The surface this antibody Fv covers is a glycine-rich loop and the neighbouring stretches of helix on a DUF6455 domain-containing protein from Pseudooceanicola. All structures and outcomes described here are computed, and none has been measured in the laboratory.

Target, possibly one domain of the protein: MRTLGDTNTHVFLLKRMARATGADLSPMEEAAWSAAVTRCRSCACPGLCEAKLETAERTGDGMSEAPGFCENRDLLRSLRP

Starting design: VH: EVQLVQSGAEVKKPGASVKVSCKASGYTFTNFAIHWVRQAPGQGLEWMGRINAQNGVTNYAQKFQGRVTMTRDTSISTAYMELSRLRSDDTAVYYCARSPGGYWGQGTLVTVSS VL: QSVLTQPPSVSEAPRQRVTISCSGSSSNIGGDDLHWYQQLPGKAPKLLIYYVSDRPAGVSDRFSGSKSGTSASLAISGLQSEDEADYYCAALDDSLDVYVFGGGTKLTVL

Predicted complex (target, then binder):
Amino acid sequence: MRTLGDTNTHVFLLKRMARATGADLSPMEEAAWSAAVTRCRSCACPGLCEAKLETAERTGDGMSEAPGFCENRDLLRSLRP
Amino acid sequence: EVQLVQSGAEVKKPGASVKVSCKASGYTFTNFAIHWVRQAPGQGLEWMGRINAQNGVTNYAQKFQGRVTMTRDTSISTAYMELSRLRSDDTAVYYCARSPGGYWGQGTLVTVSS
Amino acid sequence: QSVLTQPPSVSEAPRQRVTISCSGSSSNIGGDDLHWYQQLPGKAPKLLIYYVSDRPAGVSDRFSGSKSGTSASLAISGLQSEDEADYYCAALDDSLDVYVFGGGTKLTVL
Repeated sequence: MRTLGDTNTHVFLLKRMARATGADLSPMEEAAWSAAVTRCRSCACPGLCEAKLETAERTGDGMSEAPGFCENRDLLRSLRP
Repeated sequence: EVQLVQSGAEVKKPGASVKVSCKASGYTFTNFAIHWVRQAPGQGLEWMGRINAQNGVTNYAQKFQGRVTMTRDTSISTAYMELSRLRSDDTAVYYCARSPGGYWGQGTLVTVSS
Repeated sequence: QSVLTQPPSVSEAPRQRVTISCSGSSSNIGGDDLHWYQQLPGKAPKLLIYYVSDRPAGVSDRFSGSKSGTSASLAISGLQSEDEADYYCAALDDSLDVYVFGGGTKLTVL
């Protein structure tokens, strides 16, 4: 039985992914925000997500786009300037 | 839109130095490293190094260690690559890129001839 | 002498499929931070595939990437004359935190 990930953990991962991909989360309204966090909490591979974020942050490279496994990939793409 | 605009072409003599600029716009400059990649005529892409735009930490390809210096000025969102002790086989187009390959500058031709 | 090995050239007829290989090691291709670039004649390189198999917005699904062990592959289906270009693989070497490039592959559409 798969349970949703911790809310605070996934809020943080979503914010890190937004920063790494250059997405601006500030215009998101509450419903869109809640949906995005829920998609992130349902992720099957949060450990892989964290590993890729650590590499992007350590090197300073960021990411061209979110990885394909990220269920918020389309959202983050749409929120880039 | 994200743009990287590089300084113009240069002609140099062997032994001189060249400094190429790369001005970024359309994003938060300090969030993404700037990479430098060169391409000699008829040859492939060659990675030279990167600079972390937030803290200025650099990582250079071994081939260029000791001859290349990468810097940035966060106040004008600009990265620089300086290559010293130029020789004829340094003739190439020099590109800056944000993230490994996502957005590229237009390239700067540096010609080294006597 | 490139760290990643690509064939120097490949060719295929229009509307057919071609693959371009890229061989490396566990410290570079093994780490999944592997990307493909297209360079049209006279142009700067363009990101085509990132993280082995992911496509950026605007890249046709005719382009696909995969890997097995320390070998990666770019596939292009439905070949068009506009696909004539040089193609490069590149990867982060996790042990050194440097990027390494393949030597490039010239694609000719016959």

Numbering is sequential along each chain. Antibody residues carry VH or VL, and all others belong to the target. Each mutant is built on the working design, the best so far, and compared with it.

## Mutant 1: VH 52, VL 57 and VL 92

Problem: VH Asn52 grazes Thr59 and Gly60, and VL Leu92 grazes Thr55. VL Ala57 rests against Arg77 and hydrogen-bonds through its backbone to Glu65. What happens with VH N52I, VL A57K and VL L92P?

Solution: The mutant comes out far behind in the prediction and is dropped. It has no reliable modelled pose. Lysine near Arg77 might be repelled, and proline might distort CDR-L3, but the effects cannot be separated.

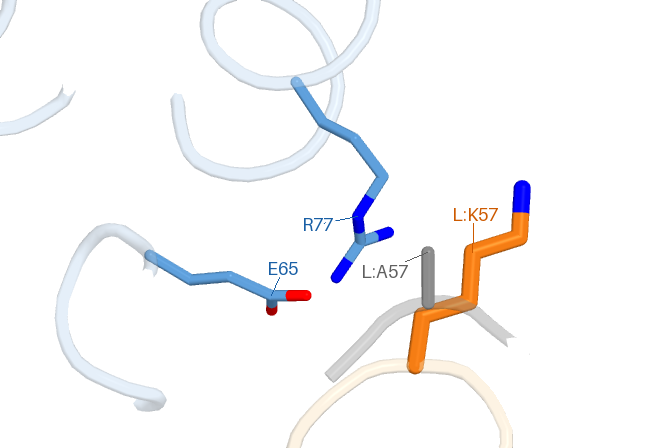
VL A57K is shown near Glu65 and Arg77, with the old side chain gray, the new one orange and the target's residues blue. In every panel, a dashed line is a polar contact in that particular model; a bond that most other predictions lack is treated as absent in the text.

## Mutant 2: VH 52, VL 54 and VL 97

Problem: VH Asn52 brushes Thr59 and Gly60, VL Asp54 hydrogen-bonds to the Gly68 backbone, and VL Asp97 forms a salt bridge with Arg58. How does the combination of VH N52T, VL D54N and VL D97W fare?

Solution: It underperforms badly in silico and is set aside. Its placement on the target is uncertain. Removing negative charges beside an arginine-rich surface is a plausible cause, particularly as tryptophan cannot form the salt bridge.

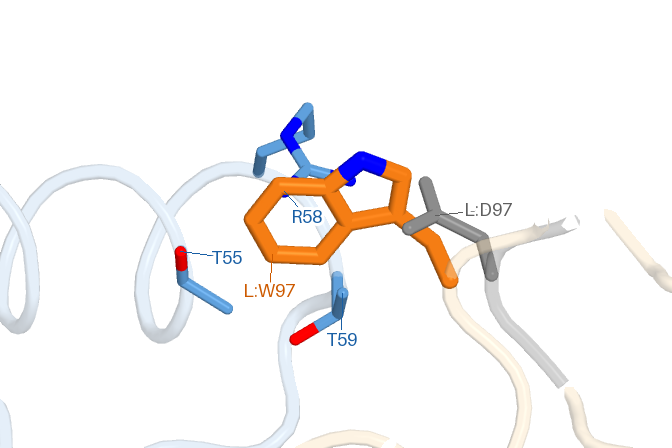
VL D97W is overlaid on the working design's pose, beside Thr55, Arg58 and Thr59.

## Mutant 3: VH 32 and VH 99

Problem: VH Phe32 in CDR-H1 lies against Ala20, Thr21, Gly22 and Gly62, while VH Ser99 in CDR-H3 hydrogen-bonds to the Asp61 backbone. What do VH F32Q and VH S99I do?

Solution: The pair is predicted to be helpful and enters the working design. VH Gln32 hydrogen-bonds to the Ala20 backbone, and VH Ile99 only skims Asp61. VL Tyr50 gains contact with Ser64, while VH Pro100 loses its packing against Asp61. VH Arg98 is no longer close to Arg80, so relief of charge repulsion may contribute, though neither mutation can be credited alone.

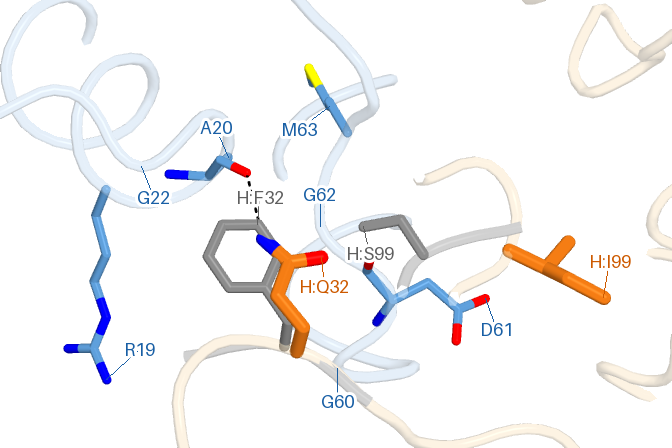
VH F32Q and VH S99I are shown with Ala20, Gly22, Asp61 and Gly62.

## Mutant 4: VH 35 and VL 57

Problem: VH His35 hydrogen-bonds to Asp61, and VL Ala57 touches Arg77 and bonds through its backbone to Glu65. What follows from VH H35Y with VL A57K?

Solution: These mutations are predicted to be very harmful and are not kept. Both positions retain their contacts, and VH Tyr35 adds packing against Asp61. VL Tyr50 gains a hydrogen bond to Glu65 but leaves Ser64. The contacts do not explain so large a loss, although crowding at Asp61 or repulsion from Arg77 is possible.

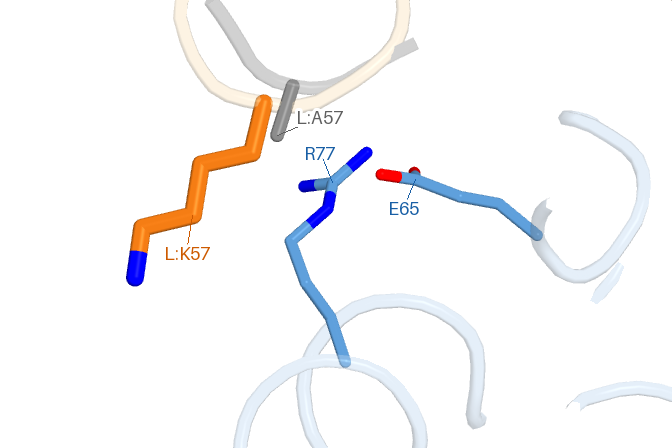
VL A57K is shown beside Glu65 and Arg77.

## Mutant 5: VH 101 and VH 103

Problem: In CDR-H3, VH Gly101 lightly touches Ser64, and VH Tyr103 just reaches Arg80. What is the effect of VH G101F and VH Y103G?

Solution: The working design stays, since this mutant comes out far behind in the prediction. No dependable pose emerges. Glycine allows backbone angles that other residues resist, so relocating it may reshape this short loop.

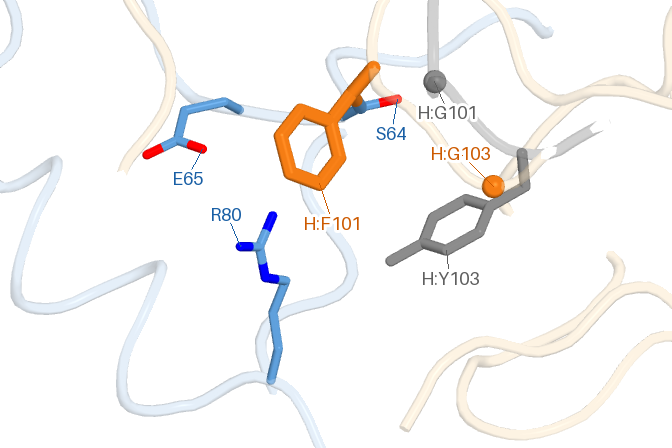
VH G101F and VH Y103G are shown with Ser64, Glu65 and Arg80.

## Mutant 6: VH 33

Problem: VH Ala33 sits against Gly60, and their backbones share a hydrogen bond. How does VH A33L perform?

Solution: This mutation alone is predicted to be severely harmful and is discarded. The model cannot place the antibody with confidence. Backbone pairing requires a close approach, which the larger leucine probably obstructs.

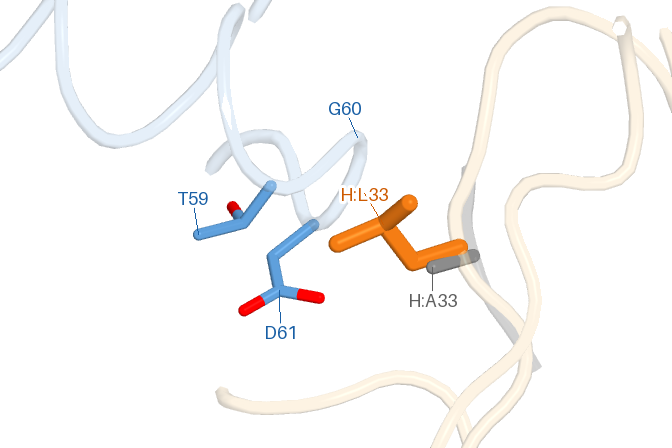
VH A33L is overlaid on the working design's pose, next to Thr59, Gly60 and Asp61.

## Mutant 7: VL 51

Problem: VL Tyr51 in CDR-L2 nestles against Lys52, Met63 and Pro67. What happens when VL Y51F removes its hydroxyl?

Solution: The mutation is predicted to be harmless but brings no clear gain, so tyrosine stays. Phenylalanine touches the same residues, suggesting that the ring does the work and the hydroxyl is dispensable.

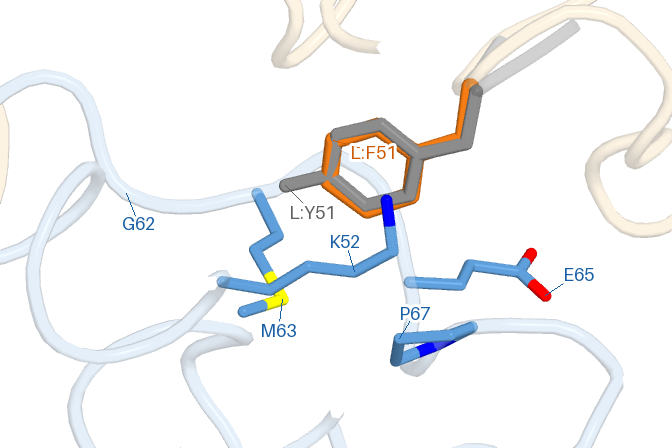
VL Y51F is shown among Lys52, Met63 and Pro67.

## Mutant 8: VL 99

Problem: VL Tyr99 in CDR-L3 makes only glancing contact with Asp61. What does VL Y99W change?

Solution: The mutant outperforms the working design in silico and replaces it. VL Trp99 hydrogen-bonds to Asp61, and VL Tyr50 gains packing against Ala66. The indole NH is probably better placed than the tyrosine hydroxyl to donate a hydrogen bond here.

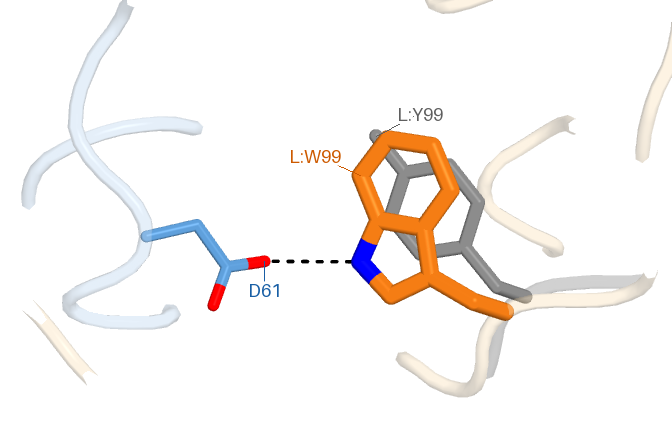
VL Y99W is shown beside Asp61.

## Mutant 9: VL 51

Problem: The ring of VL Tyr51 contacts Lys52, Met63 and Pro67. How does the aliphatic substitution VL Y51L compare?

Solution: Leucine comes out far behind in the prediction, and tyrosine remains. Only Pro67 is still packed against this position. VL Tyr50 and VL Arg55 lose their hydrogen bonds to Arg73, the Lys52 salt bridge passes from VL Asp32 to VL Asp33, and VL Asp97 gains contact with Thr59. Since phenylalanine is tolerated, the site appears to need a broad, flat ring, and hydrophobicity alone seems insufficient.

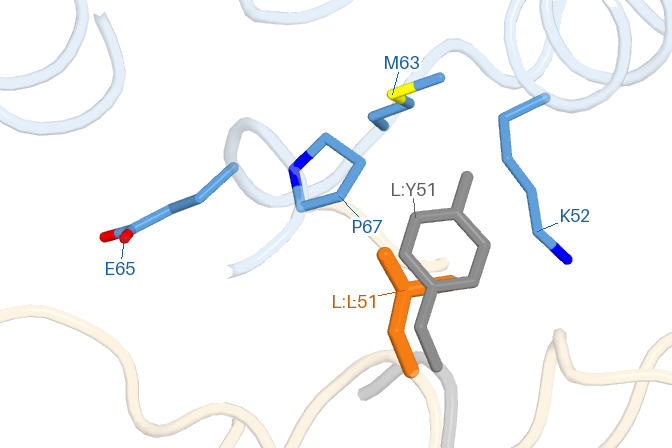
VL Y51L is shown with Lys52, Met63 and Pro67.

## Mutant 10: VL 50

Problem: VL Tyr50, a framework residue, lies along Glu65 and Ala66 and hydrogen-bonds to Arg73 and the Ala66 backbone. What does VL Y50K do?

Solution: It underperforms by a wide margin in silico and is dropped. No trustworthy pose is found. Lysine could in principle pair with Glu65, but it lacks the ring and would bring positive charge toward Arg73, which likely matters more.

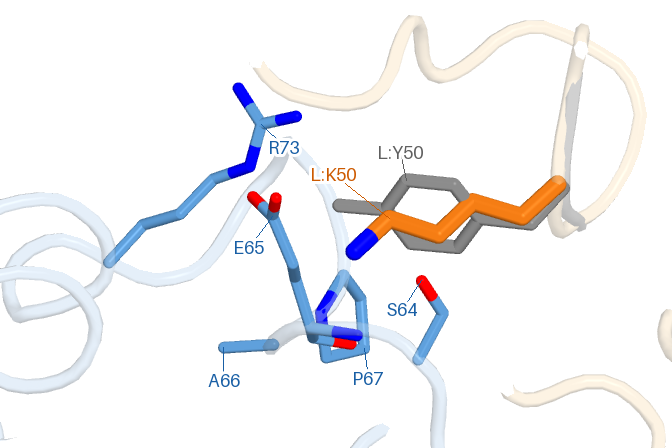
VL Y50K is overlaid on the working design's pose, near Glu65, Ala66 and Arg73.

## Mutant 11: VH 101 and VL 33

Problem: VH Gly101 skims Met63 and Ser64, and VL Asp33 in CDR-L1 skims Thr55. What results from VH G101F with VL D33E?

Solution: Together they are predicted to be strongly harmful, so neither is carried forward. VH Phe101 presses against Met63 and Ser64, while VL Glu33 still only brushes Thr55. Contacts disappear between VL Tyr50 and Ala66, VL Tyr51 and Lys52, and the VL Ala57 backbone and Glu65. The added ring may nudge the target away from VL, though the glutamate could also contribute.

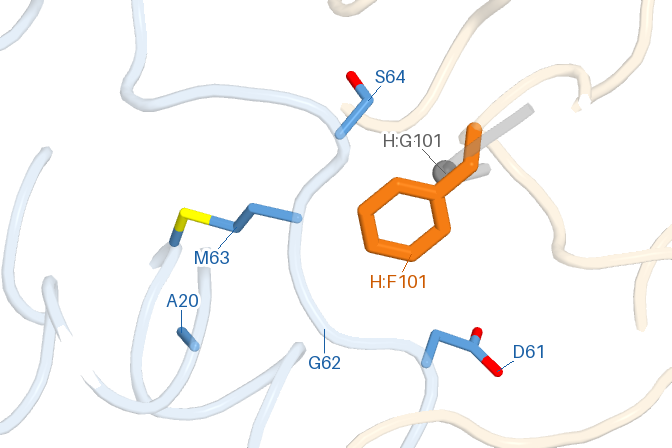
VH G101F is shown with Asp61, Gly62, Met63 and Ser64.

## Mutant 12: VH 32, VL 94 and VL 96

Problem: VH Gln32 hydrogen-bonds to the Ala20 backbone, whereas VL Asp94 and VL Leu96 in CDR-L3 have no lasting target contact. How do VH Q32F, VL D94E and VL L96V fare together?

Solution: This mutant comes out ahead in the prediction and becomes the working design. The restored VH Phe32 covers Ala20, Gly22 and Gly62, small residues that leave room for a ring. VL Glu94 just reaches Thr55 and Arg58, and VL Val96 makes no persistent contact. VL Asp97 gains packing against Thr59, while VH Ala33 loses its packing against Gly60. Either the ring or the longer acidic side chain could contribute to the gain.

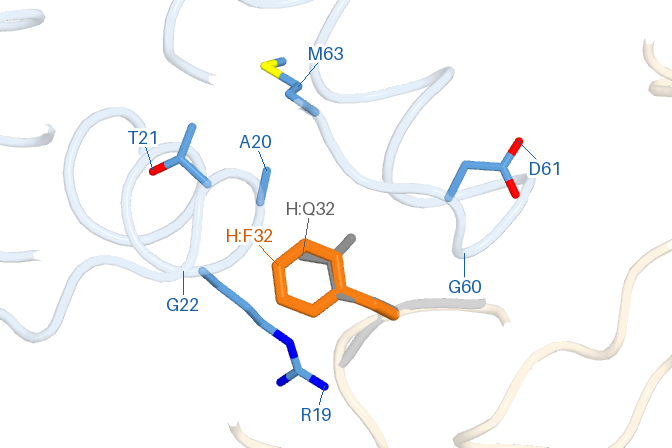
VH Q32F is shown with Ala20, Thr21 and Gly22.

## Mutant 13: VL 94

Problem: VL Glu94 lightly touches Thr55 and Arg58. What happens when VL E94R reverses its charge?

Solution: The mutant comes out about level in the prediction, and glutamate is retained. VL Arg94 hydrogen-bonds to Thr55 but lies near the positive Arg58. These effects may cancel, or this peripheral position may simply matter little.

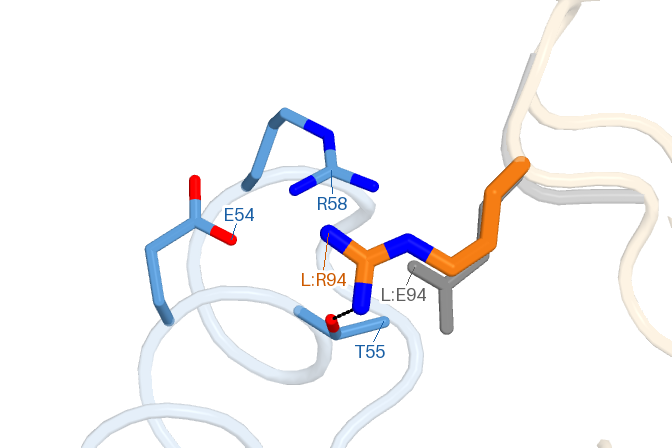
VL E94R is shown with Glu54, Thr55 and Arg58.

## Mutant 14: VH 50, VH 99 and VL 51

Problem: VH Arg50 in CDR-H2 rests on Thr59 and forms a salt bridge with Asp61, which VH Ile99 grazes. VL Tyr51 contacts Lys52, Met63 and Pro67. What is the effect of VH R50G, VH I99M and VL Y51R?

Solution: The set is predicted to be highly harmful and is abandoned. Its pose cannot be modelled reliably. Losing the salt bridge and replacing a ring with positive charge beside Lys52 are both plausible causes.

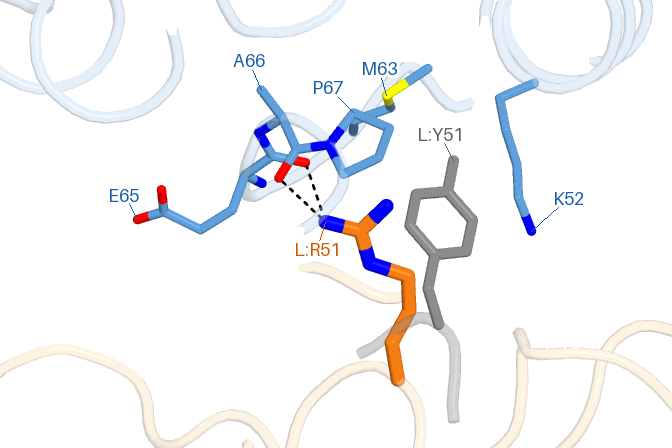
VL Y51R is shown with Lys52, Met63 and Pro67.

## Mutant 15: VH 103, VL 51 and VL 54

Problem: VH Tyr103 brushes Arg80, VL Tyr51 lies against Lys52, Met63 and Pro67, and VL Asp54 hydrogen-bonds to the Gly68 backbone. What do VH Y103I, VL Y51T and VL D54H do?

Solution: The mutant underperforms heavily in silico, leaving the working design unchanged. VH Ile103 has no stable contact, VL Thr51 only grazes Lys52, and VL His54 merely skims Gly68 and Arg73. VL Tyr50 trades its hold on Ala66 for a hydrogen bond to Glu65, VL Arg55 loses its bond to Arg73, and VH Ala33 regains packing against Gly60. The resemblance to VL Y51L suggests that the missing ring is part of the cause.

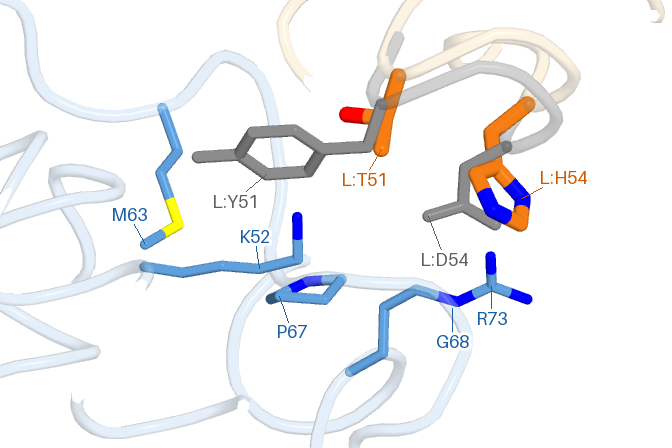
VL Y51T and VL D54H are shown with Lys52, Met63, Pro67, Gly68 and Arg73.

## What this target wants

The best design overall is mutant 12, which comes out far ahead of the start in the prediction and has a confidently modelled interface. It carries VH S99I, VL D94E, VL L96V and VL Y99W.

Final design: VH: EVQLVQSGAEVKKPGASVKVSCKASGYTFTNFAIHWVRQAPGQGLEWMGRINAQNGVTNYAQKFQGRVTMTRDTSISTAYMELSRLRSDDTAVYYCARIPGGYWGQGTLVTVSS VL: QSVLTQPPSVSEAPRQRVTISCSGSSSNIGGDDLHWYQQLPGKAPKLLIYYVSDRPAGVSDRFSGSKSGTSASLAISGLQSEDEADYYCAALDESVDVWVFGGGTKLTVL

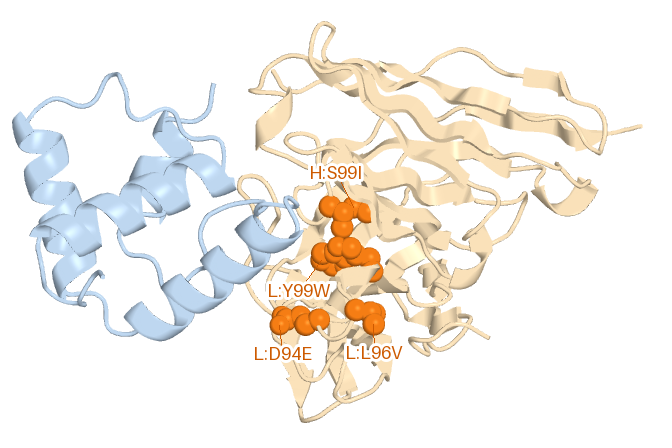
The whole final complex is shown with the target pale blue, the binder pale orange and the side chains that differ from the start as orange spheres.

The predictions favor surrounding Asp61 with hydrogen-bond donors and positive charge, supplied by VH His35, VH Arg50 and VL Trp99. Of the retained mutations, only the tryptophan shows a benefit in isolation. Next door, a small residue at VH 33 suits the backbone pairing with Gly60.

They also favor aromatic rings along the target's loop. Tyrosine or phenylalanine serves at VL 51 against Lys52, Met63 and Pro67, and VL Tyr50 combines packing from Ser64 to Ala66 with hydrogen bonds to Ala66 and Arg73. VH Phe32 covers Ala20, Gly22 and Gly62, although its contribution is never isolated.

Around this core, the modelled interface pairs acidic VL Asp32 and VL Asp97 with Lys52 and Arg58, VL Asp54 with the Gly68 backbone, and polar VH Asn31 and VH Gln54 with Arg19. VL 94 tolerates either charge.

The predictions argue most directly against leucine at VH 33, lysine at VL 50 and loss of the ring at VL 51. Phenylalanine at VH 101 and lysine at VL 57 also look best avoided, though the evidence against them comes only from combinations.